# An antibody Fv against a Burkholderiaceae CPCC family protein

A methionine on a short helix, flanked by an aspartate and a leucine, marked the middle of the binding site on this CPCC family cysteine-rich protein from Burkholderiaceae. The sequence used may be one domain of the protein.

Target: MDLELDCQCDCCDYLTLSKKGDSQLCPVCFWEDDPACSFTKADARSEANHGLTLREARESFCRIGASCDDMLAHVLPPHARTHFRRVSRAE

Starting Fv: VH: EVQLVESGGGVVQPGRSLRLSCAASGFTFKKSFMHWVRQAPGKGLEWVAVISAFRDKKYYADSVKGRFTISRDNSKSTLYLQMNNLRAEDTAVYYCARLIRGGNPEVLKNPENFTYWGQGTLVTVSS VL: QSVLTQPPSVSAAPGQKVTISCSGSSSYMERYVISWYQQLPGTAPKLLIYDNSKRPSGIPDRFSGSKSGTSATLGITGLQTGDEADYYCGTADLGGGSWVFGGGTKLTVL

This is the structural model for those sequences.
């Protein structure tokens, strides 16, 4: 069954989620979508993500391609990201 | 040097319960998503359940939802599968596995980060 | 019903080449990467190929993998009697938590 992936992961900016606010796990960076963490709450600790903040996870993704070091073995390899759209954020 | 050793299989009657254990060594257990995969005699592999590295987030195959519970004890590097209300179709070899799809290439140079399977433990559900 | 389709069996003589196919829907084949597992008789599965085409350390280069479109292929050259096994393709779902496996292919080396 094909999934429509219209929702952007807040950590990596790729459209990897079918629904926001549904605790879906992004395959690109392995950030779990957590409504307690957003761009207006980027310093809130995410229990779903082992106490990481969105700010920390975005910095990690930029540096190593995963939301944290612990997820490096689980993320999609970089070449597979091209199968997802990435939407720039204003900033 | 990575090892996954399942135990707790056996013969049980339908409707009974059984708890499987998987002792892990040679990798950082608490950072790994861990899986149970089963194989009925003469059949293919069937994914059963996964538990996340953090928060113990759990996902199950539809065939076992509500009857099986995956859990972990990171202090003992041990994965568990509690199987309740067993049925004949649950008869299978149960494998503990660390499954990865191929993350960062530098991380995958370390064999600690590869996919590994245990040897399996047989569960027979028979009246 | 498996979302990844494999032929149920293949056979060839020692020294020959075989291929084993794995096909599926676009959501599994275009967006995700395929792994291959070898299961020798009476043993646990073992990772043979990951990331469509990469070999873990210790897997000889006569095992190869590729993916194109909605189909993936495991290739085995220089067949040996010890290659007689069941072979499975597999991939994670979009959430990365659960897995799907093909139905498996029995390789007989005659």
């Amino acid at each position: 069954m094909d999934l429509e992936l219209d929702c952007q992961c807040d950590c990596c900016d790729y459209l990897t989620l079918s629904k926001k606010g549904d605790s879906q796990l992004c395959p690109v960076c392995f950030w779990e979508d957590d409504p307690a963490c957003s761009f207006t709450k980027a310093d809130a600790r995410s229990e779903a993500n082992h106490g990481l903040t969105l700010r920390e996870a975005r910095e990690s993704f930029c540096r190593i391609g995963a939301s944290c070091d612990d997820m490096l073995a689980h993320v999609l390899p970089p070449h597979a990201r091209t199968h997802f759209r990435r939407v720039s954020r204003a900033e | 040097e990575v090892q996954l050793v399942e135990s707790g299989g056996g013969v049980v009657q339908p409707g009974r319960s059984l708890r499987l254990s998987c002792a892990a060594s040679g990798f950082t257990f608490k950072k790994s998503f861990m899986h149970w995969v089963r194989q009925a005699p003469g059949k293919g592999l069937e994914w059963v359940a996964v538990i996340s590295a953090f928060r113990d987030k759990k996902y199950y195959a539809d065939s076992v939802k509500g009857r099986f519970t995956i859990s972990r004890d990171n202090s003992k590097s041990t994965l568990y599968l509690q199987m309740n209300n067993l049925r004949a179709e649950d008869t299978a070899v149960y494998y503990c596995a660390r499954l990865i799809r191929g993350g960062n290439p530098e991380v995958l140079k370390n064999p600690e980060n590869f996919t590994y399977w245990g040897q399996g433990t047989l569960v027979t559900v028979s009246s | 019903q498996s979302v990844l389709t494999q032929p149920p069996s293949v056979s060839a003589a020692p020294g020959q080449k075989v291929t084993i196919s794995c096909s599926g829907s676009s959501s599994y084949m275009e967006r995700y990467v395929i792994s291959w597992y070898q299961q020798l008789p009476g043993t646990a599965p073992k990772l043979l190929i990951y990331d469509n085409s990469k070999r873990p350390s210790g897997i000889p280069d006569r095992f190869s993998g590729s993916k194109s479109g909605t189909s993936a292929t495991l290739g085995i050259t220089g067949l040996q009697t010890g290659d007689e096994a069941d072979y499975y393709c597999g991939t994670a779902d979009l959430g990365g938590g659960s897995w799907v496996f093909g139905g498996g292919t029995k390789l007989t080396v005659l």

All structures and binding effects described here were inferred by computation, and none was observed experimentally. Numbering is sequential along each chain; residues marked heavy or light belong to the antibody.

Initially, heavy Phe33 and Phe54 lay against that methionine, target Met71, while heavy Lys31 and Lys57 formed salt bridges with target Asp70 and Glu32. CDR-H3 covered target Leu72 through Leu76, and the light chain met the N-terminus and the stretch from Pro77 to Phe84. Each candidate was made from, and compared with, the best design so far.

## Threonine in place of heavy Lys31, glutamine of heavy Arg55, asparagine of heavy Tyr59 and of light Tyr32

This candidate was far less likely to bind, by the model, and could not be docked reliably. Lys31 had paired with target Asp70, Arg55 had rested against Glu47 and Ala48, and the tyrosines had only grazed the target. Removing positive charge opposite an acidic surface was a plausible, though unisolated, cause.

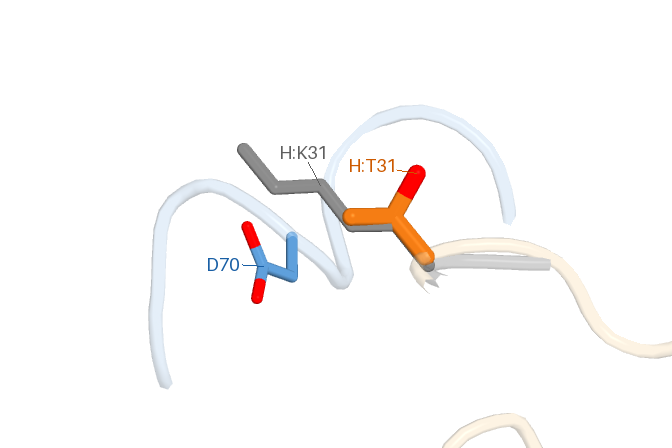
Threonine (new, orange) in place of heavy Lys31 (old, gray) near target Asp70 (blue), overlaid on the earlier pose. In every panel, a dashed line is a polar contact in that particular model; the description keeps to bonds found in a majority of the models.

## Alanine in place of heavy Lys31, glutamate of heavy Arg101 and of light Leu94, tyrosine of light Asp51

Predicted binding was sharply reduced, with no dependable pose. Alanine could not keep the Asp70 salt bridge, and the glutamates put negative charge where Arg101 had met target Val75 and Leu76, and Leu94 had met Leu3 and Leu5. Tyrosine displaced the aspartate hydrogen-bonded to target His79. Any of these could have mattered.

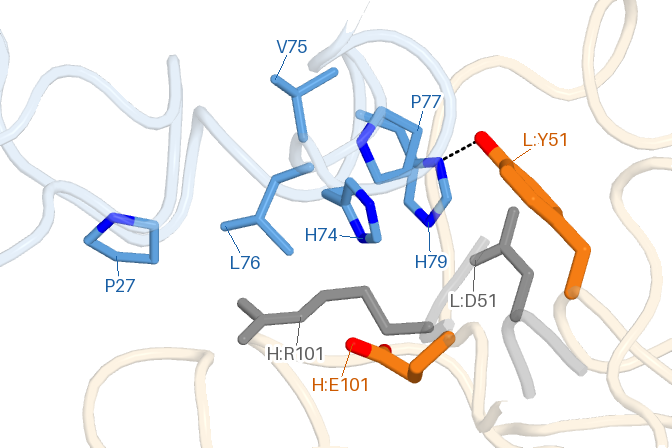
Glutamate in place of heavy Arg101 and tyrosine in place of light Asp51, with target Pro27, His74 to Pro77 and His79.

## Glycine in place of light Glu30

The mutation was predicted to be neutral and was not kept. This CDR-L1 residue hydrogen-bonded to target His83 through its backbone, which glycine did equally, so the side chain seemed dispensable. New contacts from heavy Arg101 to target Phe30 and light Arg31 to His83 brought no evident advantage.

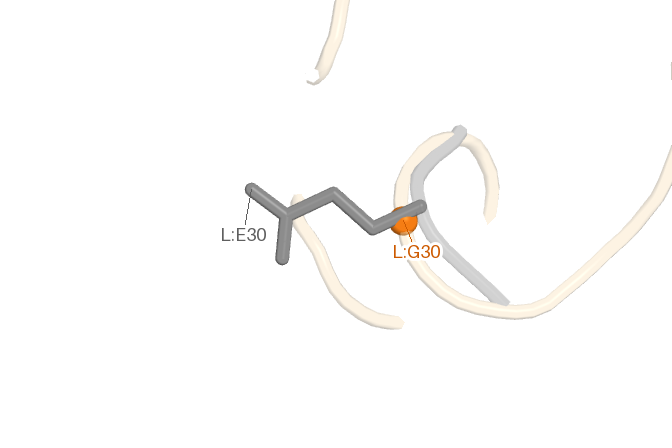
Glycine in place of light Glu30, with no target residue near enough to draw.

## Arginine in place of heavy Lys57 and Gly103, glutamate of heavy Leu99, threonine of heavy Val107

Together these were expected to reduce affinity greatly, and the complex became uncertain. Arginine preserved the charge that had paired with target Glu32, and Leu99 had lacked stable target contact. In CDR-H3, however, Gly103 and Val107 had faced target Leu72 and Ala73, a nonpolar patch that may have disfavored bulky or polar replacements.

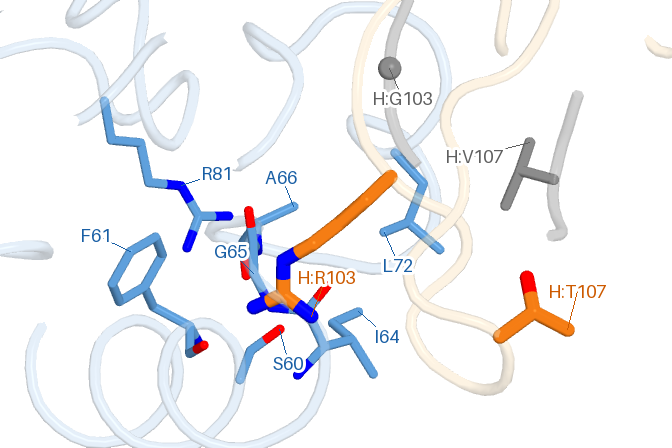
Arginine in place of heavy Gly103 and threonine in place of heavy Val107, overlaid on the earlier pose near target Ile64, Ala66 and Leu72.

## Alanine in place of heavy Gly103, threonine of light Asp51, methionine of light Leu94 and Gly96

This set was predicted to be deleterious and yielded no trustworthy pose. Both glycines had brushed the target, Gly103 along Leu72 to Pro77 and Gly96 at Phe30, so side chains may have crowded them. The residues serving target His79 and the N-terminal leucines also changed, leaving the cause unresolved.

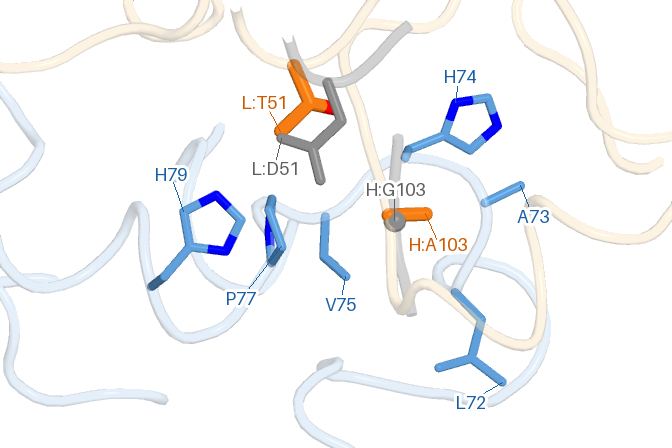
Alanine in place of heavy Gly103 and threonine in place of light Asp51, with target Leu72 to Val75, Pro77 and His79.

## Isoleucine in place of heavy Phe33, leucine of heavy Ile100, phenylalanine of light Arg31 and Leu94

The model judged binding much less likely and settled on no clear arrangement. Phe33 had spanned target Leu25, Phe30, Met71 and His74, a reach isoleucine would struggle to match. Phenylalanine could not reproduce Arg31's hydrogen bond to the target Leu3 backbone. Ile100's contact with Ala73 and Leu94's with Leu3 and Leu5 were at stake too.

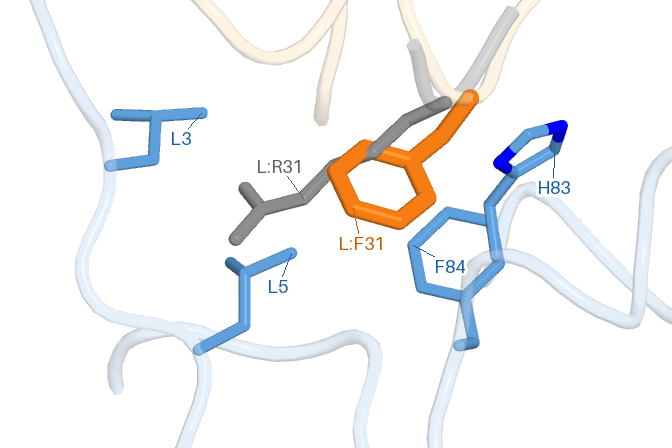
Phenylalanine in place of light Arg31, with target Leu3, Leu5, His83 and Phe84.

## Serine in place of heavy Leu99, arginine of light Ser27

The pair was predicted to be strongly deleterious, leaving the pose undefined. Ser27 had sat against target Asp2, where arginine offered complementary charge but much more bulk. Leu99 had no lasting target contact, so any harm from replacing it was presumably indirect, perhaps through the shape of CDR-H3.

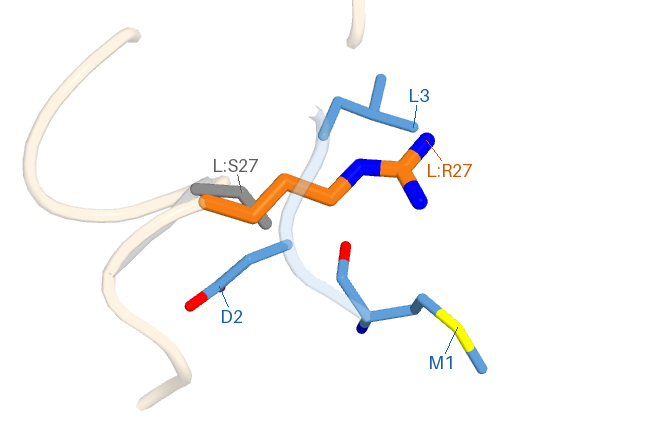
Arginine in place of light Ser27, overlaid on the earlier pose beside target Met1, Asp2 and Leu3.

## Leucine in place of heavy Ile100

Predicted binding was essentially unchanged, and isoleucine stayed. Leucine kept the contact with target Ala73 and also reached His74. Either branched hydrocarbon apparently sufficed, making this mutation an unlikely sole cause of the preceding loss in which it figured.

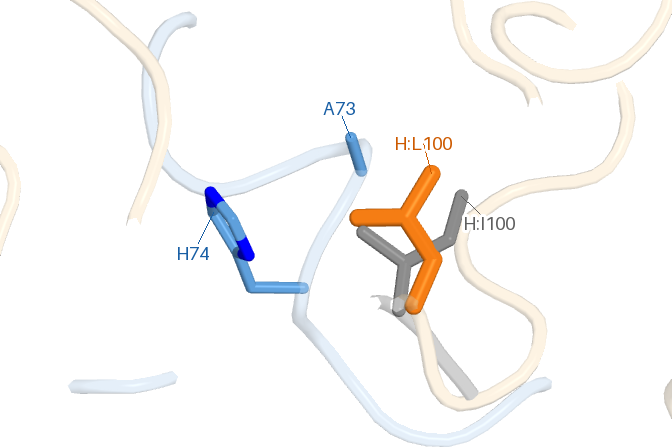
Leucine in place of heavy Ile100, with target Ala73 and His74.

## Histidine in place of heavy Ser32

This candidate was about as likely to bind, by the model, and was set aside. Both residues merely skimmed target His74, so the larger ring added no useful contact from CDR-H1.

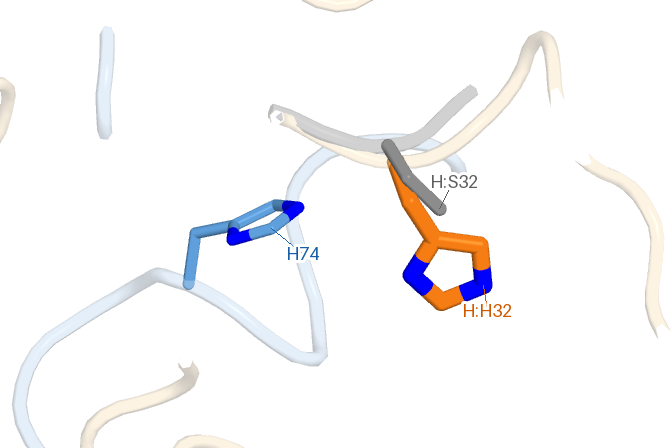
Histidine in place of heavy Ser32, beside target His74.

## Phenylalanine in place of heavy Val107

Affinity was expected to stay about level, so valine remained. The ring covered the same target Leu72 and Ala73. Heavy Asn104 gained a hydrogen bond to the target Ile64 backbone, but contacts with Leu25, Ala73 and Asp2 lapsed elsewhere, suggesting that the bulk was accommodated through a trade.

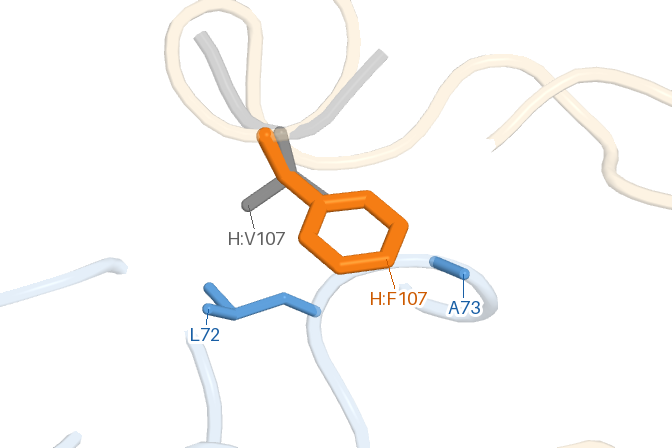
Phenylalanine in place of heavy Val107, with target Leu72 and Ala73.

## Arginine in place of heavy Gly102

On its own, this mutation was expected to reduce affinity, and no convincing pose emerged. Glycine had lightly touched target Val75 and Pro77. A long, charged side chain probably suited that nonpolar surface poorly, or the loop needed glycine's flexibility.

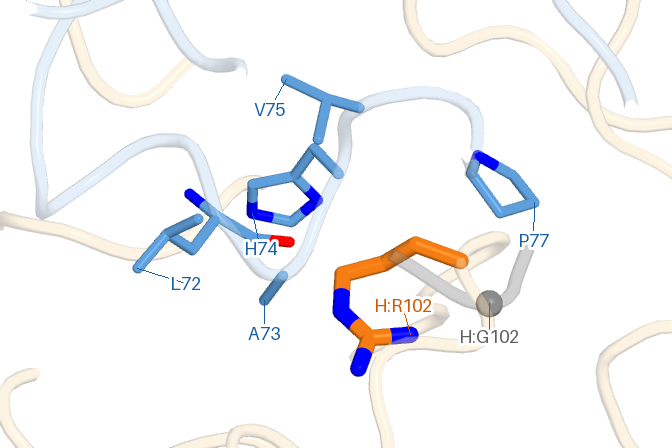
Arginine in place of heavy Gly102, with target Leu72 to Val75 and Pro77.

## Asparagine in place of heavy Gly103 and light Val33

Predicted binding fell steeply, and the antibody's placement was uncertain. Val33 had packed against target Pro77, which Gly103 had also approached. The amides may have been poor partners for a proline ring, though their effects could not be separated.

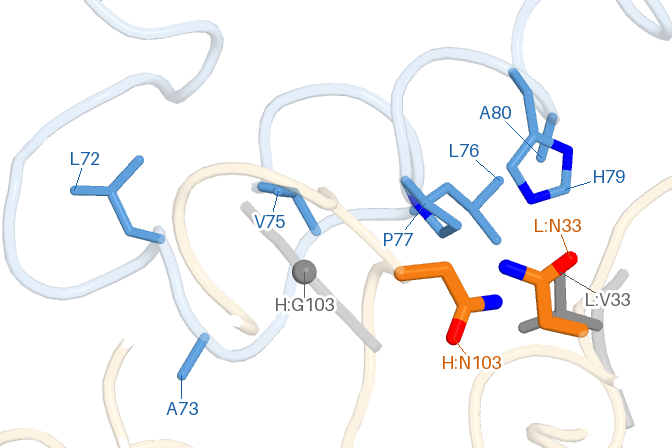
Asparagine in place of heavy Gly103 and light Val33, overlaid on the earlier pose near target Leu72, Ala73, Pro77 and Ala80.

## Alanine in place of heavy Ile100, leucine of heavy Gly102, isoleucine of heavy Gly103 and of light Gly96

The combination was predicted to be deleterious. Alanine barely reached target Ala73, and neither new isoleucine found a stable contact. Heavy Arg101 and Leu102 made backbone hydrogen bonds with Ala73, but heavy Asn104 lost both its backbone bond and its packing with target Leu72. CDR-H3 seemed to have rearranged instead of burying the added hydrocarbon.

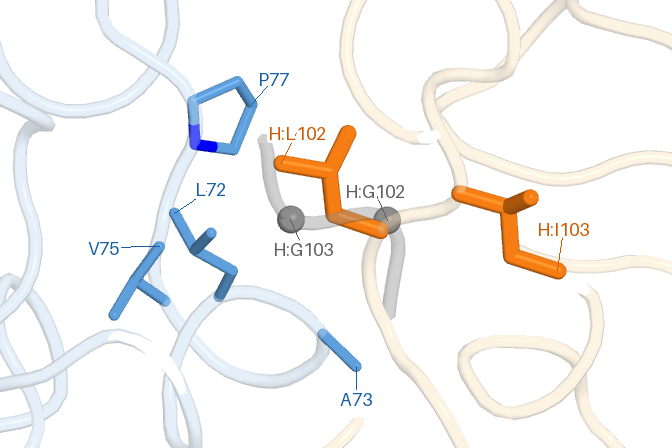
Leucine in place of heavy Gly102 and isoleucine in place of heavy Gly103, with the old binder overlaid on the new pose near target Leu72, Ala73, Val75 and Pro77.

## Tyrosine in place of heavy Phe54, glutamine of heavy Phe114

These mutations were expected to enhance affinity, and the candidate became the best design so far. In CDR-H2, tyrosine retained phenylalanine's packing on target His50 but not on Asp70 or Met71. Position 114 had no stable target contact either way, while light Tyr32 settled against target Phe84. The contacts did not clearly explain the gain.

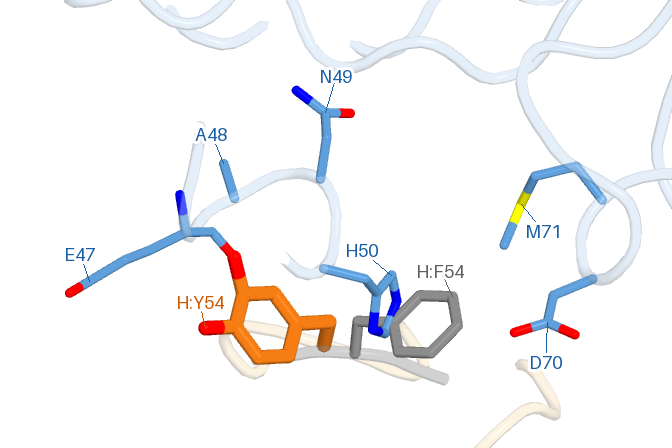
Tyrosine in place of heavy Phe54, with target Glu47 to His50, Asp70 and Met71.

## Proline in place of light Gly97

Predicted binding was improved, and the proline was carried forward. Glycine had made no steady contact, whereas the proline ring packed against target Leu25. This single mutation probably helped by covering a hydrophobic side chain, and perhaps by stiffening CDR-L3.

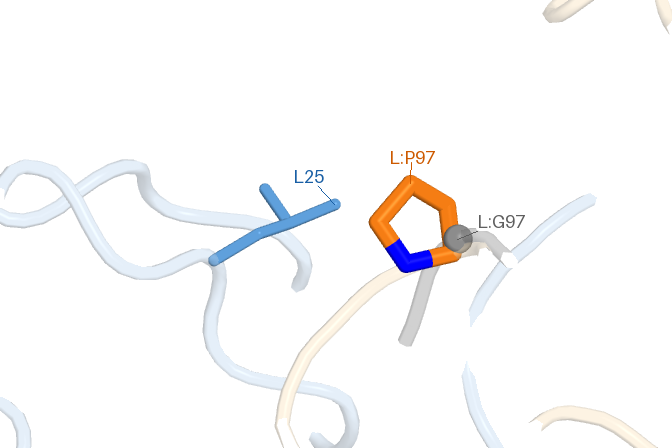
Proline in place of light Gly97, beside target Leu25.

## Methionine in place of heavy Ala53, aspartate of heavy Pro105, glutamine of light Lys54, glutamate of light Asp93

The model rated this candidate more likely to bind, and all four mutations were kept. Methionine packed against target Met71, which alanine had only grazed; the other positions had no steady target contact before or after. Heavy Arg101 exchanged packing on target Phe30 and Val75 for a hydrogen bond to the Pro27 backbone. Light Glu30 and Arg31 gained contacts with His83, while heavy Lys31 lost a backbone bond to His74. The methionine was a plausible contributor but was not tested alone.

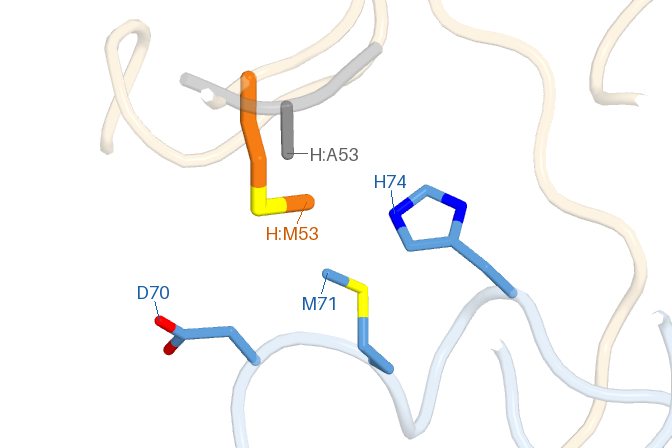
Methionine in place of heavy Ala53, with target Asp70, Met71 and His74.

## Arginine in place of heavy Tyr54, isoleucine of light Val33

This pair was expected to reduce affinity and was dropped. By now Tyr54 packed on target His50 and Met71 and hydrogen-bonded to Asp70; arginine kept only the His50 contact, suggesting that an aromatic ring fitted better. Isoleucine reached target Ala80 as well as Pro77, but light Asp51 lost its packing on Pro77.

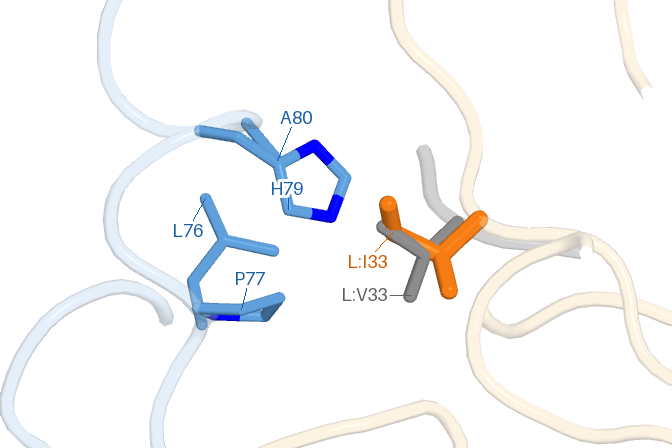
Isoleucine in place of light Val33, with target Leu76, Pro77, His79 and Ala80.

## Aspartate in place of heavy Lys31, glutamate of heavy Arg101

The two charge reversals were predicted to be severely deleterious and were discarded. Aspartate put a like charge beside target Asp70 where the salt bridge had been. Glutamate still touched target Leu76 but could not donate arginine's hydrogen bond to the Pro27 backbone. Smaller shifts around target Asp2, Ser23 and Glu32 evidently did not compensate.

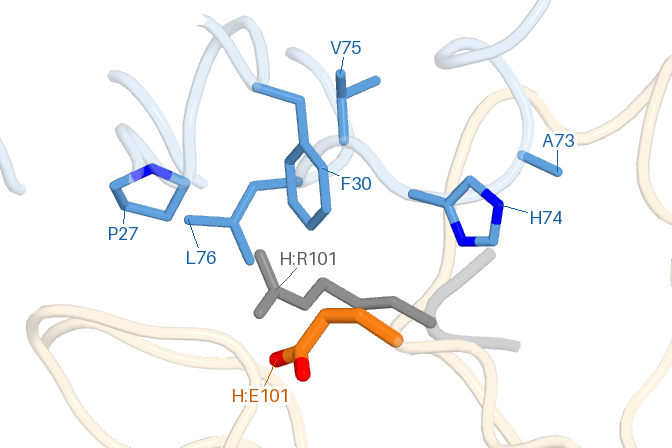
Glutamate in place of heavy Arg101, with target Pro27, Phe30 and Ala73 to Leu76.

## The resulting design and the site's preferences

The best design overall carried heavy Met53, Tyr54, Asp105 and Gln114 with light Gln54, Glu93 and Pro97. Its predicted binding was greatly improved over the start, although the modelled interface was only moderately confident.

Final Fv: VH: EVQLVESGGGVVQPGRSLRLSCAASGFTFKKSFMHWVRQAPGKGLEWVAVISMYRDKKYYADSVKGRFTISRDNSKSTLYLQMNNLRAEDTAVYYCARLIRGGNDEVLKNPENQTYWGQGTLVTVSS VL: QSVLTQPPSVSAAPGQKVTISCSGSSSYMERYVISWYQQLPGTAPKLLIYDNSQRPSGIPDRFSGSKSGTSATLGITGLQTGDEADYYCGTAELGGPSWVFGGGTKLTVL

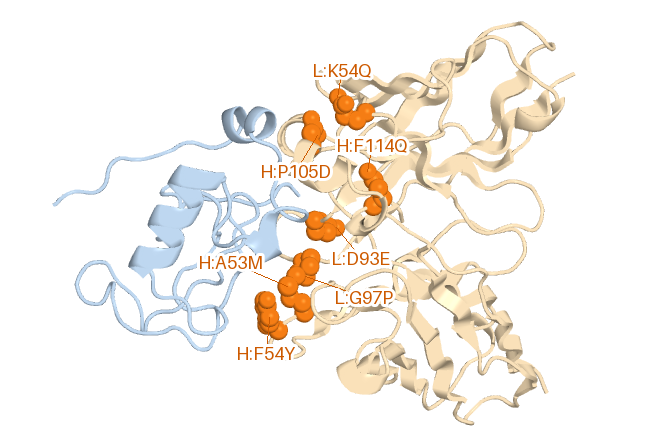
The final complex, with the target pale blue, the binder pale orange and the mutated side chains as orange spheres.

The predictions favored nonpolar coverage of exposed hydrophobic residues. Proline at light 97, against target Leu25, was the only individually demonstrated gain. The best design also covered target Met71 with heavy Met53 and Tyr54, Phe30 and His74 with heavy Phe33, and Pro77 with light Val33. Around target Leu72 and Ala73, heavy 100 and 107 each tolerated an alternative hydrophobic side chain.

The favored polar arrangement placed heavy Lys31 opposite target Asp70, and heavy Arg55 and Lys57 opposite Glu32. Hydrogen bonds joined heavy Arg101 to the Pro27 backbone, and light Ser27, Arg31 and Asp51 to Asp2, His83 and His79, respectively.

The predictions argued against removing positive charge at heavy 31 or 101, adding side chains at heavy Gly102 or Gly103, and replacing heavy Leu99 with a polar residue. Of those warnings, only arginine at heavy 102 was tested alone; the rest came from combined mutations.